Designing a minibinder for 8-oxo-dGTP diphosphatase

The target is 8-oxo-dGTP diphosphatase from unclassified Gammaproteobacteria.

Target sequence: MHSRLHVVAGVIHNRCRDLVLVARRLPGSHLAGLWEFPGGKLHPGEDPLCGLIRELLEEINIEVTVARPLILIDHDYQEKSITLDVWSVEEWTGDYEGREGQELKWLAVDSLDPREFPAADRQVIAMLRKPILSQG

Starting binder: MSKENKLFAILYLLALYAGIPVDIKEIKELVRNGKLEEYIEKAIEKIRENPDLSEEEKEEVIKEIEELYEEYKQ

In silico complex, binder last:
Amino acid sequence: MHSRLHVVAGVIHNRCRDLVLVARRLPGSHLAGLWEFPGGKLHPGEDPLCGLIRELLEEINIEVTVARPLILIDHDYQEKSITLDVWSVEEWTGDYEGREGQELKWLAVDSLDPREFPAADRQVIAMLRKPILSQG
Amino acid sequence: MSKENKLFAILYLLALYAGIPVDIKEIKELVRNGKLEEYIEKAIEKIRENPDLSEEEKEEVIKEIEELYEEYKQ
Repeated sequence: MHSRLHVVAGVIHNRCRDLVLVARRLPGSHLAGLWEFPGGKLHPGEDPLCGLIRELLEEINIEVTVARPLILIDHDYQEKSITLDVWSVEEWTGDYEGREGQELKWLAVDSLDPREFPAADRQVIAMLRKPILSQG
Repeated sequence: MSKENKLFAILYLLALYAGIPVDIKEIKELVRNGKLEEYIEKAIEKIRENPDLSEEEKEEVIKEIEELYEEYKQ
């Protein structure tokens, strides 16, 4: 029996809202070399919003100022199960950088190639690409 | 749980169930001006009006928000 990990991630928008920020997974990690939406595991008992704020500051040096929940995704990998708790990061400050050495890249939603992302993250891409009426 | 963590837990529930974005600057201003309680009460009303929630879900989440806020005030 394995427990389900709660992982938070941010879809981080630029000021014009036409690009999102993605990070390259570090060598030695699971699925190394793929892209991902920045984030990480919650600490035991940590509130998801607190965890999102902490992870984005620690990993990419941004301070979240406005965010909203976007989608919750349950995904079962061969060796672990996760709940991916995805937030839209609407406003933020700071000089973003990959503080763990990860490469960062701004991409238009139409430029996100699902084959370059982990399986759980592909559902996020699919949601971001839905027609305007579906997104509201 | 620290006072700040209780506040963030409340904000998370409001964002999830009332659909209210979390604006950190706005929240700090509400706390400073003594308007946080009014803000939470208005957000609870939005939860009560949320058509995507069952009545049981509304009752459970509103109770949790109210309990967190009572603890936050102390």

All the structures and binding effects here are computed predictions, not laboratory measurements.

We begin with Y12F and P21H. In the binder's first helix, Y12 lies against the target's P48 and W87 and hydrogen-bonds to its D85, while P21, in the following loop, rests on target R68. Predicted binding is much weaker than for the starting design, which remains the running best. The model cannot place this mutant reliably. Phenylalanine lacks the hydroxyl to bond with D85, a plausible cost, though the histidine could also be responsible.

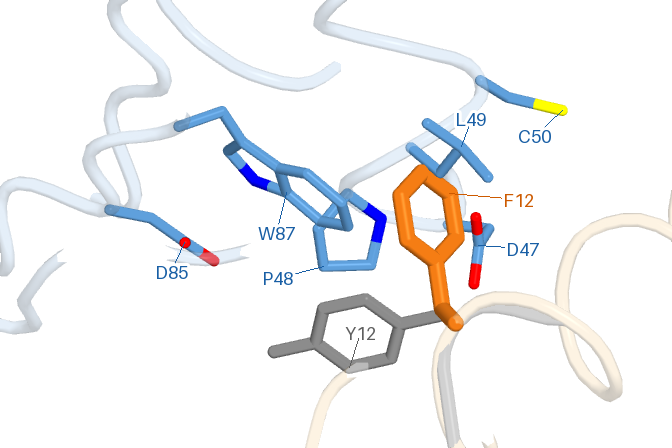
Y12F laid onto the earlier pose near target P48, D85 and W87, with the old side chain gray, the new one orange and target residues blue. These views use one predicted model apiece and draw its polar contacts as dashes; the text counts only contacts that most of the models share.

Now take A15L with G19S. The binder's A15, on the first helix, sits against target P69 and W87, while G19 in the loop has no lasting contact. The modelled interaction gets far weaker, and no trustworthy pose emerges. Leucine may be too large for the space a methyl group fills, or the loop may need glycine's flexibility.

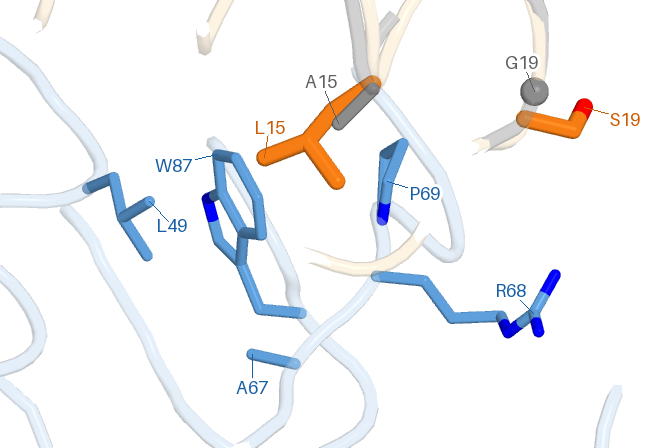
A15L and G19S, with target R68, P69 and W87.

The next mutant pairs A15L with A9L. Both alanines are on the binder's first helix, A15 meeting target P69 and W87, and A9 just grazing target D47. The pair is predicted to impair binding severely, and the binder's position becomes uncertain. Either leucine could crowd a helix face that lies close to the target.

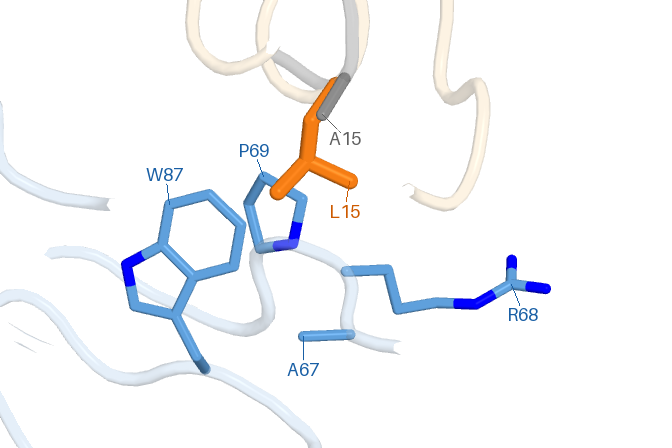
A15L laid onto the earlier pose, near target P69 and W87.

V22L comes on its own. In the binder's loop, V22 touches target L49 and makes a backbone hydrogen bond with target A67. By the model, this mutant is less likely to bind, and it has no dependable pose. With the backbone held against the target's strand, there may be little room for a longer side chain.

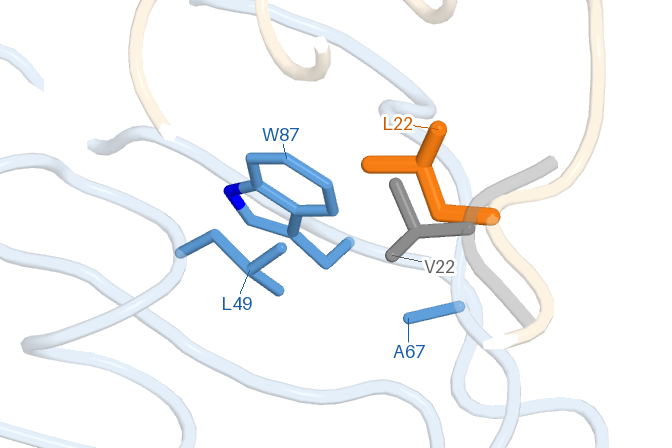
V22L among target L49, A67 and W87.

Consider F8M together with A15E. From the binder's first helix, F8 covers L49, C50 and I53 on a target helix, and A15 faces target P69 and W87. Predicted binding falls sharply, with no arrangement the model trusts. Burying a charged glutamate against proline and tryptophan would be costly, but this pair cannot separate that from the loss of the phenyl ring.

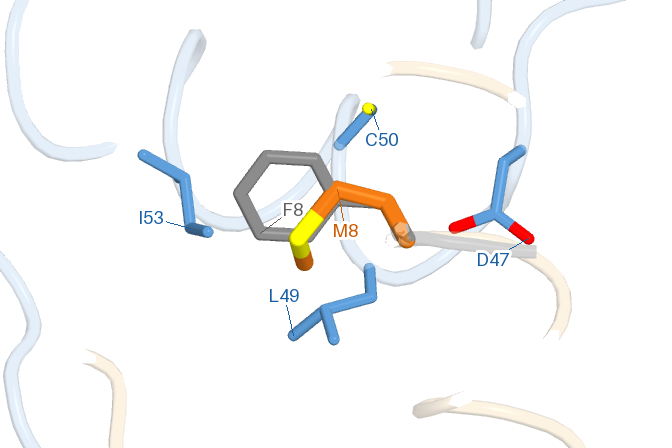
F8M laid onto the earlier pose, near target L49, C50 and I53.

Next come A15V, at the binder's contact with target P69 and W87, and D23F, where the loop leans on target V66. The mutant is much less likely to bind, by the model, which finds no convincing placement. Valine branches close to the backbone and could be awkward in a tight helical site, though the bulky phenylalanine may contribute.

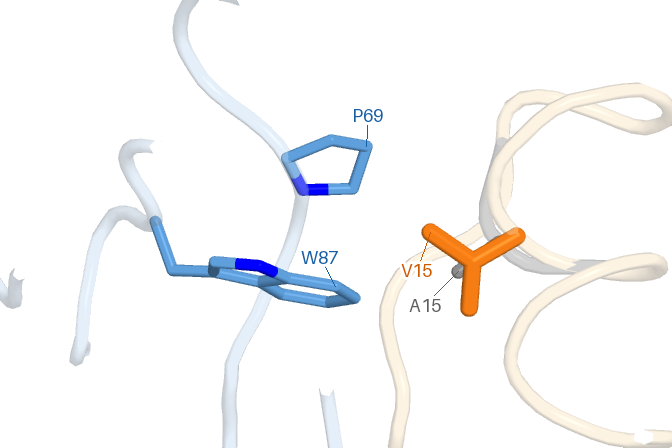
A15V beside target P69 and W87.

We turn to A9G and P21A. The binder's A9 brushes target D47, and its P21 rests on target R68. The modelled interaction gets much stronger, so this becomes the running best and both edits carry forward. G9 still brushes D47 and A21 still rests on R68, so the contacts do not explain the gain. Perhaps glycine lets the helix approach more closely, or removing proline lets the loop relax.

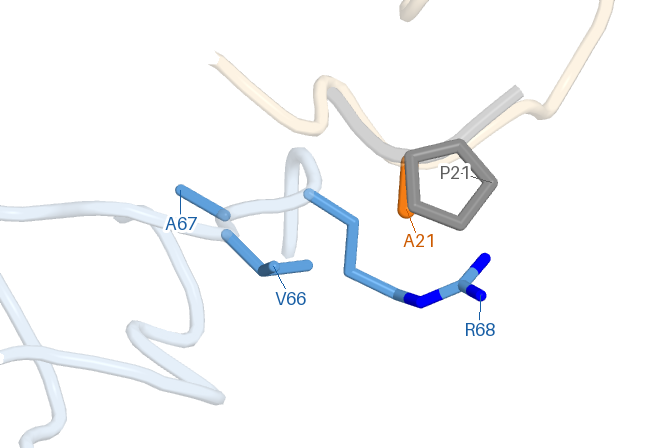
P21A alongside target V66, A67 and R68.

D23V replaces the binder's loop aspartate that leans on target V66. Predicted binding is essentially unchanged, and the running best keeps aspartate. Valine makes the same contact, which suggests that neither the negative charge nor a more hydrophobic surface matters much here.

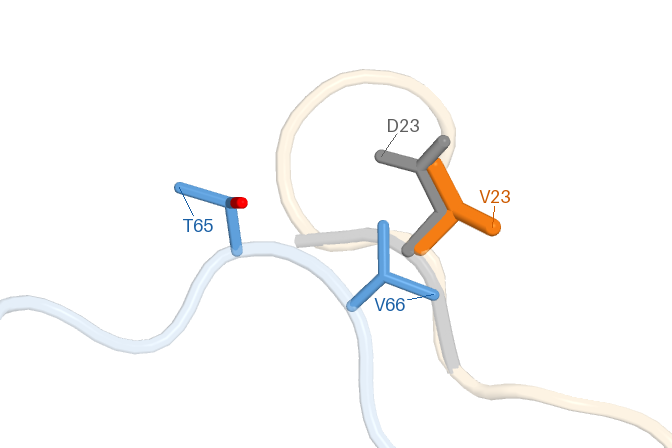
D23V next to target T65 and V66.

I24Y takes us to the binder's second helix, where I24 meets target T65 through both side-chain packing and a backbone hydrogen bond. The edit is predicted to impair binding and is dropped. Yet tyrosine keeps both interactions and reaches target I53 and V64, while binder Y12 picks up target L49. The added contacts do not account for the result; possibly the large ring fits only with some strain.

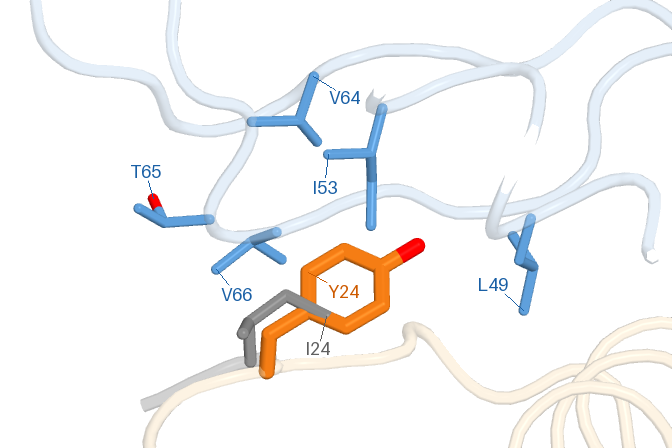
I24Y with target I53, V64 and T65.

Now we have two edits in the binder's loop, I20L and V22A. I20 skims target R68 and P69, while V22 touches target L49 and bonds to the backbone of target A67. Predicted binding is stronger, and both edits join the running best. L20 skims only R68, and A22 keeps the valine's interactions. Elsewhere, binder L11 now reaches target L49 and binder I24 reaches target I53. A smaller residue at 22 may let the surfaces settle together, though I20L could share the credit.

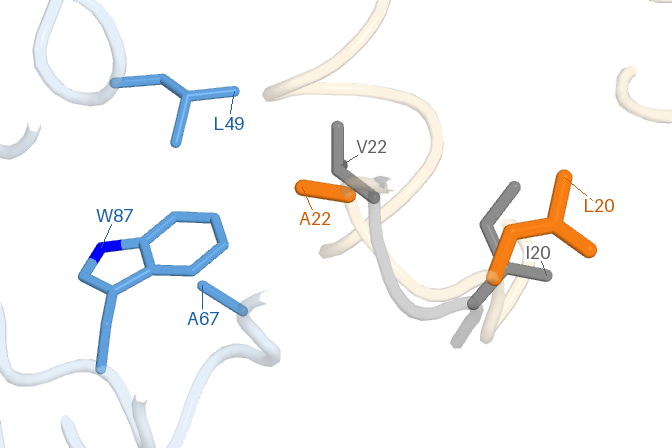
V22A and I20L, with target L49, A67 and W87.

The following mutant combines N5R with I24Y. On the binder's first helix, N5 lies against target D47 and hydrogen-bonds to the backbone of target G45 and D47. Binder I24 touches target I53 and T65, with its backbone bond to T65. The modelled interaction weakens greatly, and no reliable pose is found. Tyrosine was already unfavorable alone, and arginine, although opposite in charge to D47, may be too long to reproduce asparagine's bonds.

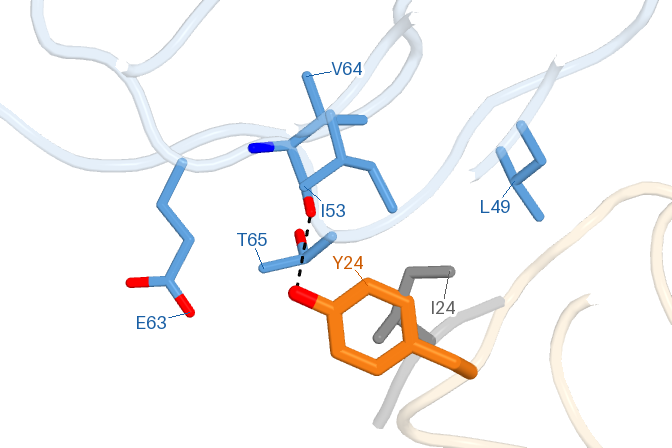
I24Y near target I53, V64 and T65.

N5V and A15I both alter the binder's first helix, where N5 bonds to the target's loop at G45 and D47, and A15 meets target P69 and W87. Together they are predicted to impair binding heavily, leaving the placement in doubt. Valine's side chain cannot hydrogen-bond, and isoleucine adds bulk at 15, so either could be the cause.

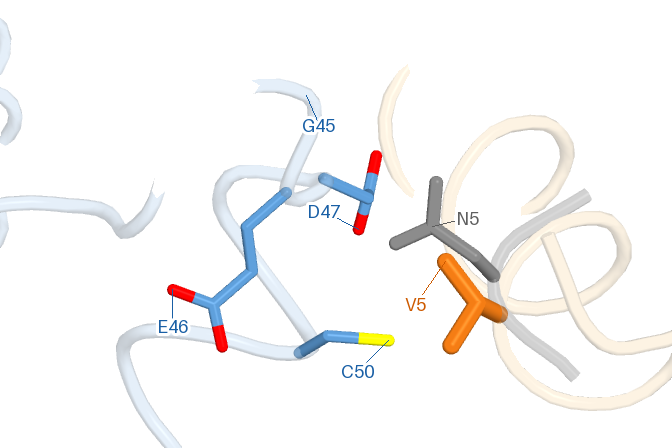
N5V laid onto the earlier pose, near target G45 and D47.

With A22L we return to the binder's loop, where alanine touches target L49 and holds the backbone bond to target A67. Predicted binding is far weaker. Leucine keeps that bond but touches target W87 instead of L49. Binder N5 loses its bonds to target G45 and D47, and binder L11 leaves L49. The larger side chain seems to shift the first helix out of place, consistent with the earlier V22L result.

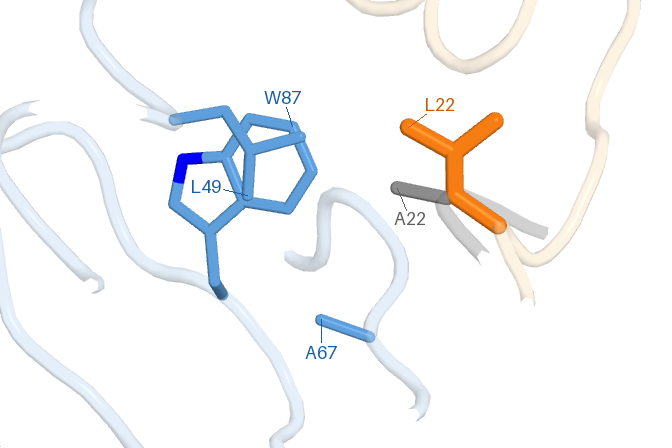
A22L among target L49, A67 and W87.

Then come A15L and I24S. The binder's A15 faces target P69 and W87, and its I24 meets target I53 and T65, bonding to the latter's backbone. The model makes this mutant far less likely to bind and cannot settle on a pose. Leucine may again crowd position 15, while serine could keep the backbone bond but offers little hydrophobic packing.

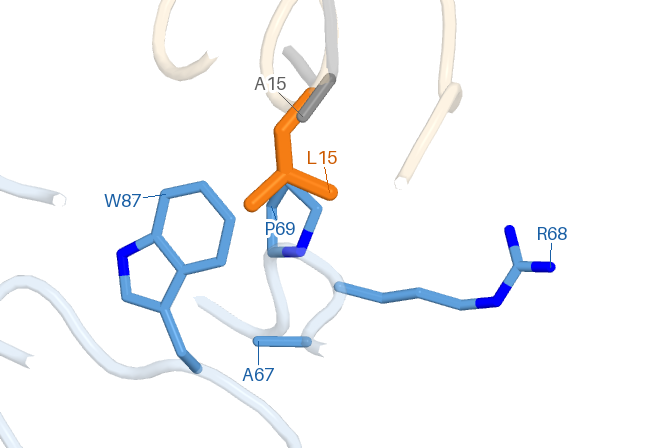
A15L laid onto the earlier pose, beside target R68, P69 and W87.

A15P and A22I replace the binder alanines that meet target P69 and W87, and target L49 and A67, respectively. The modelled interaction gets much weaker, with no credible pose. Proline lacks the backbone hydrogen that a helix needs and may kink it, while isoleucine adds volume where leucine has fared poorly.

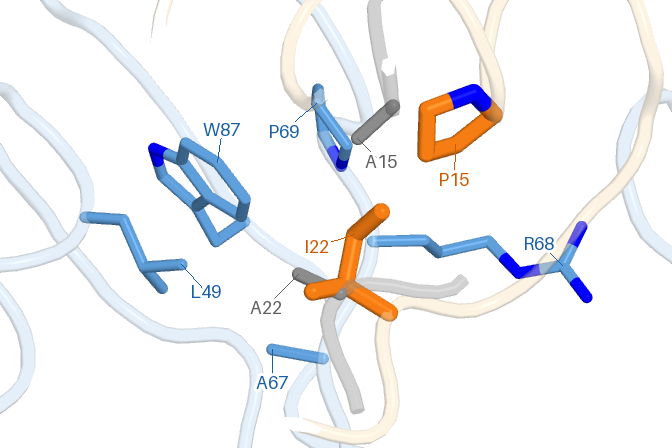
A22I and A15P, with target L49, A67, P69 and W87.

Here is L16F with A22L. L16, on the binder's first helix, touches target P69, and A22 touches target L49 while bonding to target A67. Predicted binding drops steeply. F16 stays on P69, and L22 keeps the backbone bond but again swaps L49 for target W87. Binder F8, Y12 and G19 gain contacts with target D47, P69 and R68, respectively. However, binder N5 loses its bond to D47, L11 leaves L49, and Y12 leaves target P48. Since A22L alone causes a large predicted loss, we learn little about L16F.

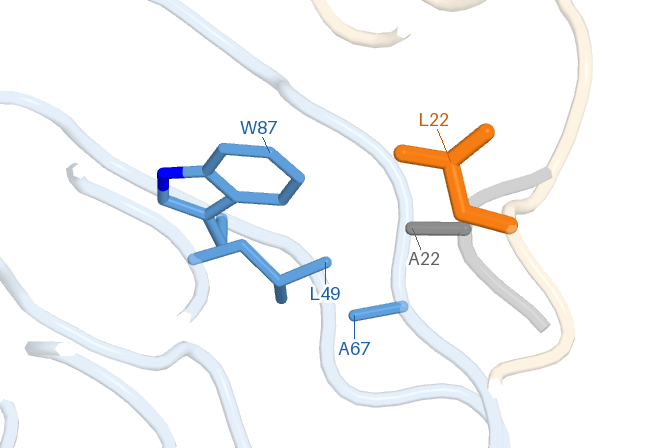
A22L with target L49, A67 and W87 around it.

Now F8M appears alone, replacing the binder's ring that lies across target L49, C50 and I53. The edit is predicted to improve binding and enters the running best. Of those residues, methionine touches only C50, so contacts alone do not explain the gain. Its flexible chain may fit the target's helix more comfortably than a rigid ring. This also points to A15E as the problem in the earlier pairing, although the rest of the binder has changed since.

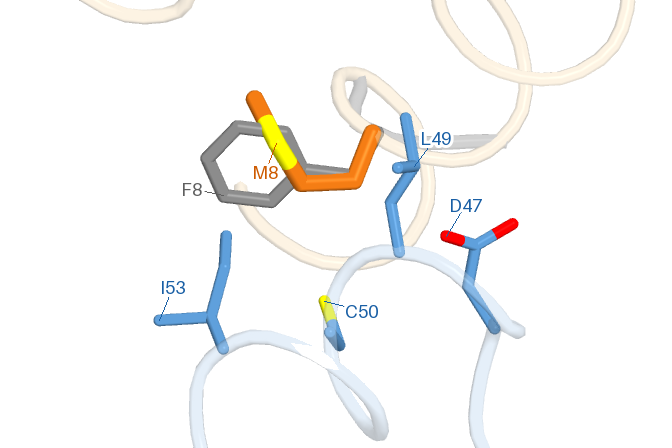
F8M beside target L49, C50 and I53.

E4I and N5V sit early in the binder's first helix. E4 grazes target C50, while N5 touches target D47 and C50 and bonds to the backbone of G45 and D47. By the model, the mutant is much less likely to bind. Neither new residue holds a stable contact. Binder G9 also loses a backbone hydrogen bond to D47, and binder Y12 loses its contact with target L49 and its bond to target D85. Removing asparagine's bonds probably loosens the helix, though E4I may contribute.

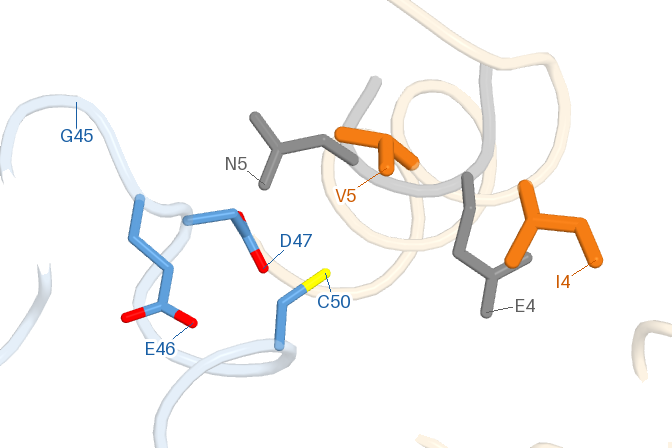
N5V and E4I, with target G45, D47 and C50.

The best design overall carries F8M, A9G, I20L, P21A and V22A. Its predicted binding is much stronger than the starting design's, and the model is confident in its interface.

Final binder: MSKENKLMGILYLLALYAGLAADIKEIKELVRNGKLEEYIEKAIEKIRENPDLSEEEKEEVIKEIEELYEEYKQ

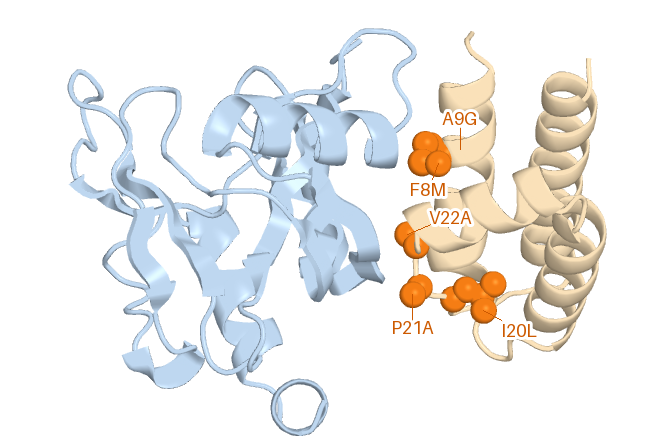
The final complex, with the target pale blue, the binder pale orange and the side chains that differ from the start as orange spheres.

So what does this target want? The predictions favor a close-fitting helix with polar anchors. Binder N5 bonds to the target backbone at G45 and D47, G9 bonds through its own backbone to D47, and Y12 bonds to D85 while lying against P48, L49 and W87. Mutants replacing N5 or Y12 all fare badly, though always with a second edit. Hydrophobic side chains fill in around these anchors, with binder M8, preferred over phenylalanine, on target C50, L11 on L49 and L16 on P69.

The predictions also favor small residues at close approaches. Every mutant replacing binder A15, opposite target P69 and W87, does far worse, although none isolates that edit. Alanine at 21 and 22 arrives in improving pairs, and leucine at 22 is unfavorable even alone. Binder positions 22 and 24 make backbone bonds to target A67 and T65, with isoleucine preferred to tyrosine at 24, while 23 accepts aspartate or valine. Above all, the predictions argue against adding bulk simply to touch more of the target, since here a closer fit seems to count for more than extra contacts.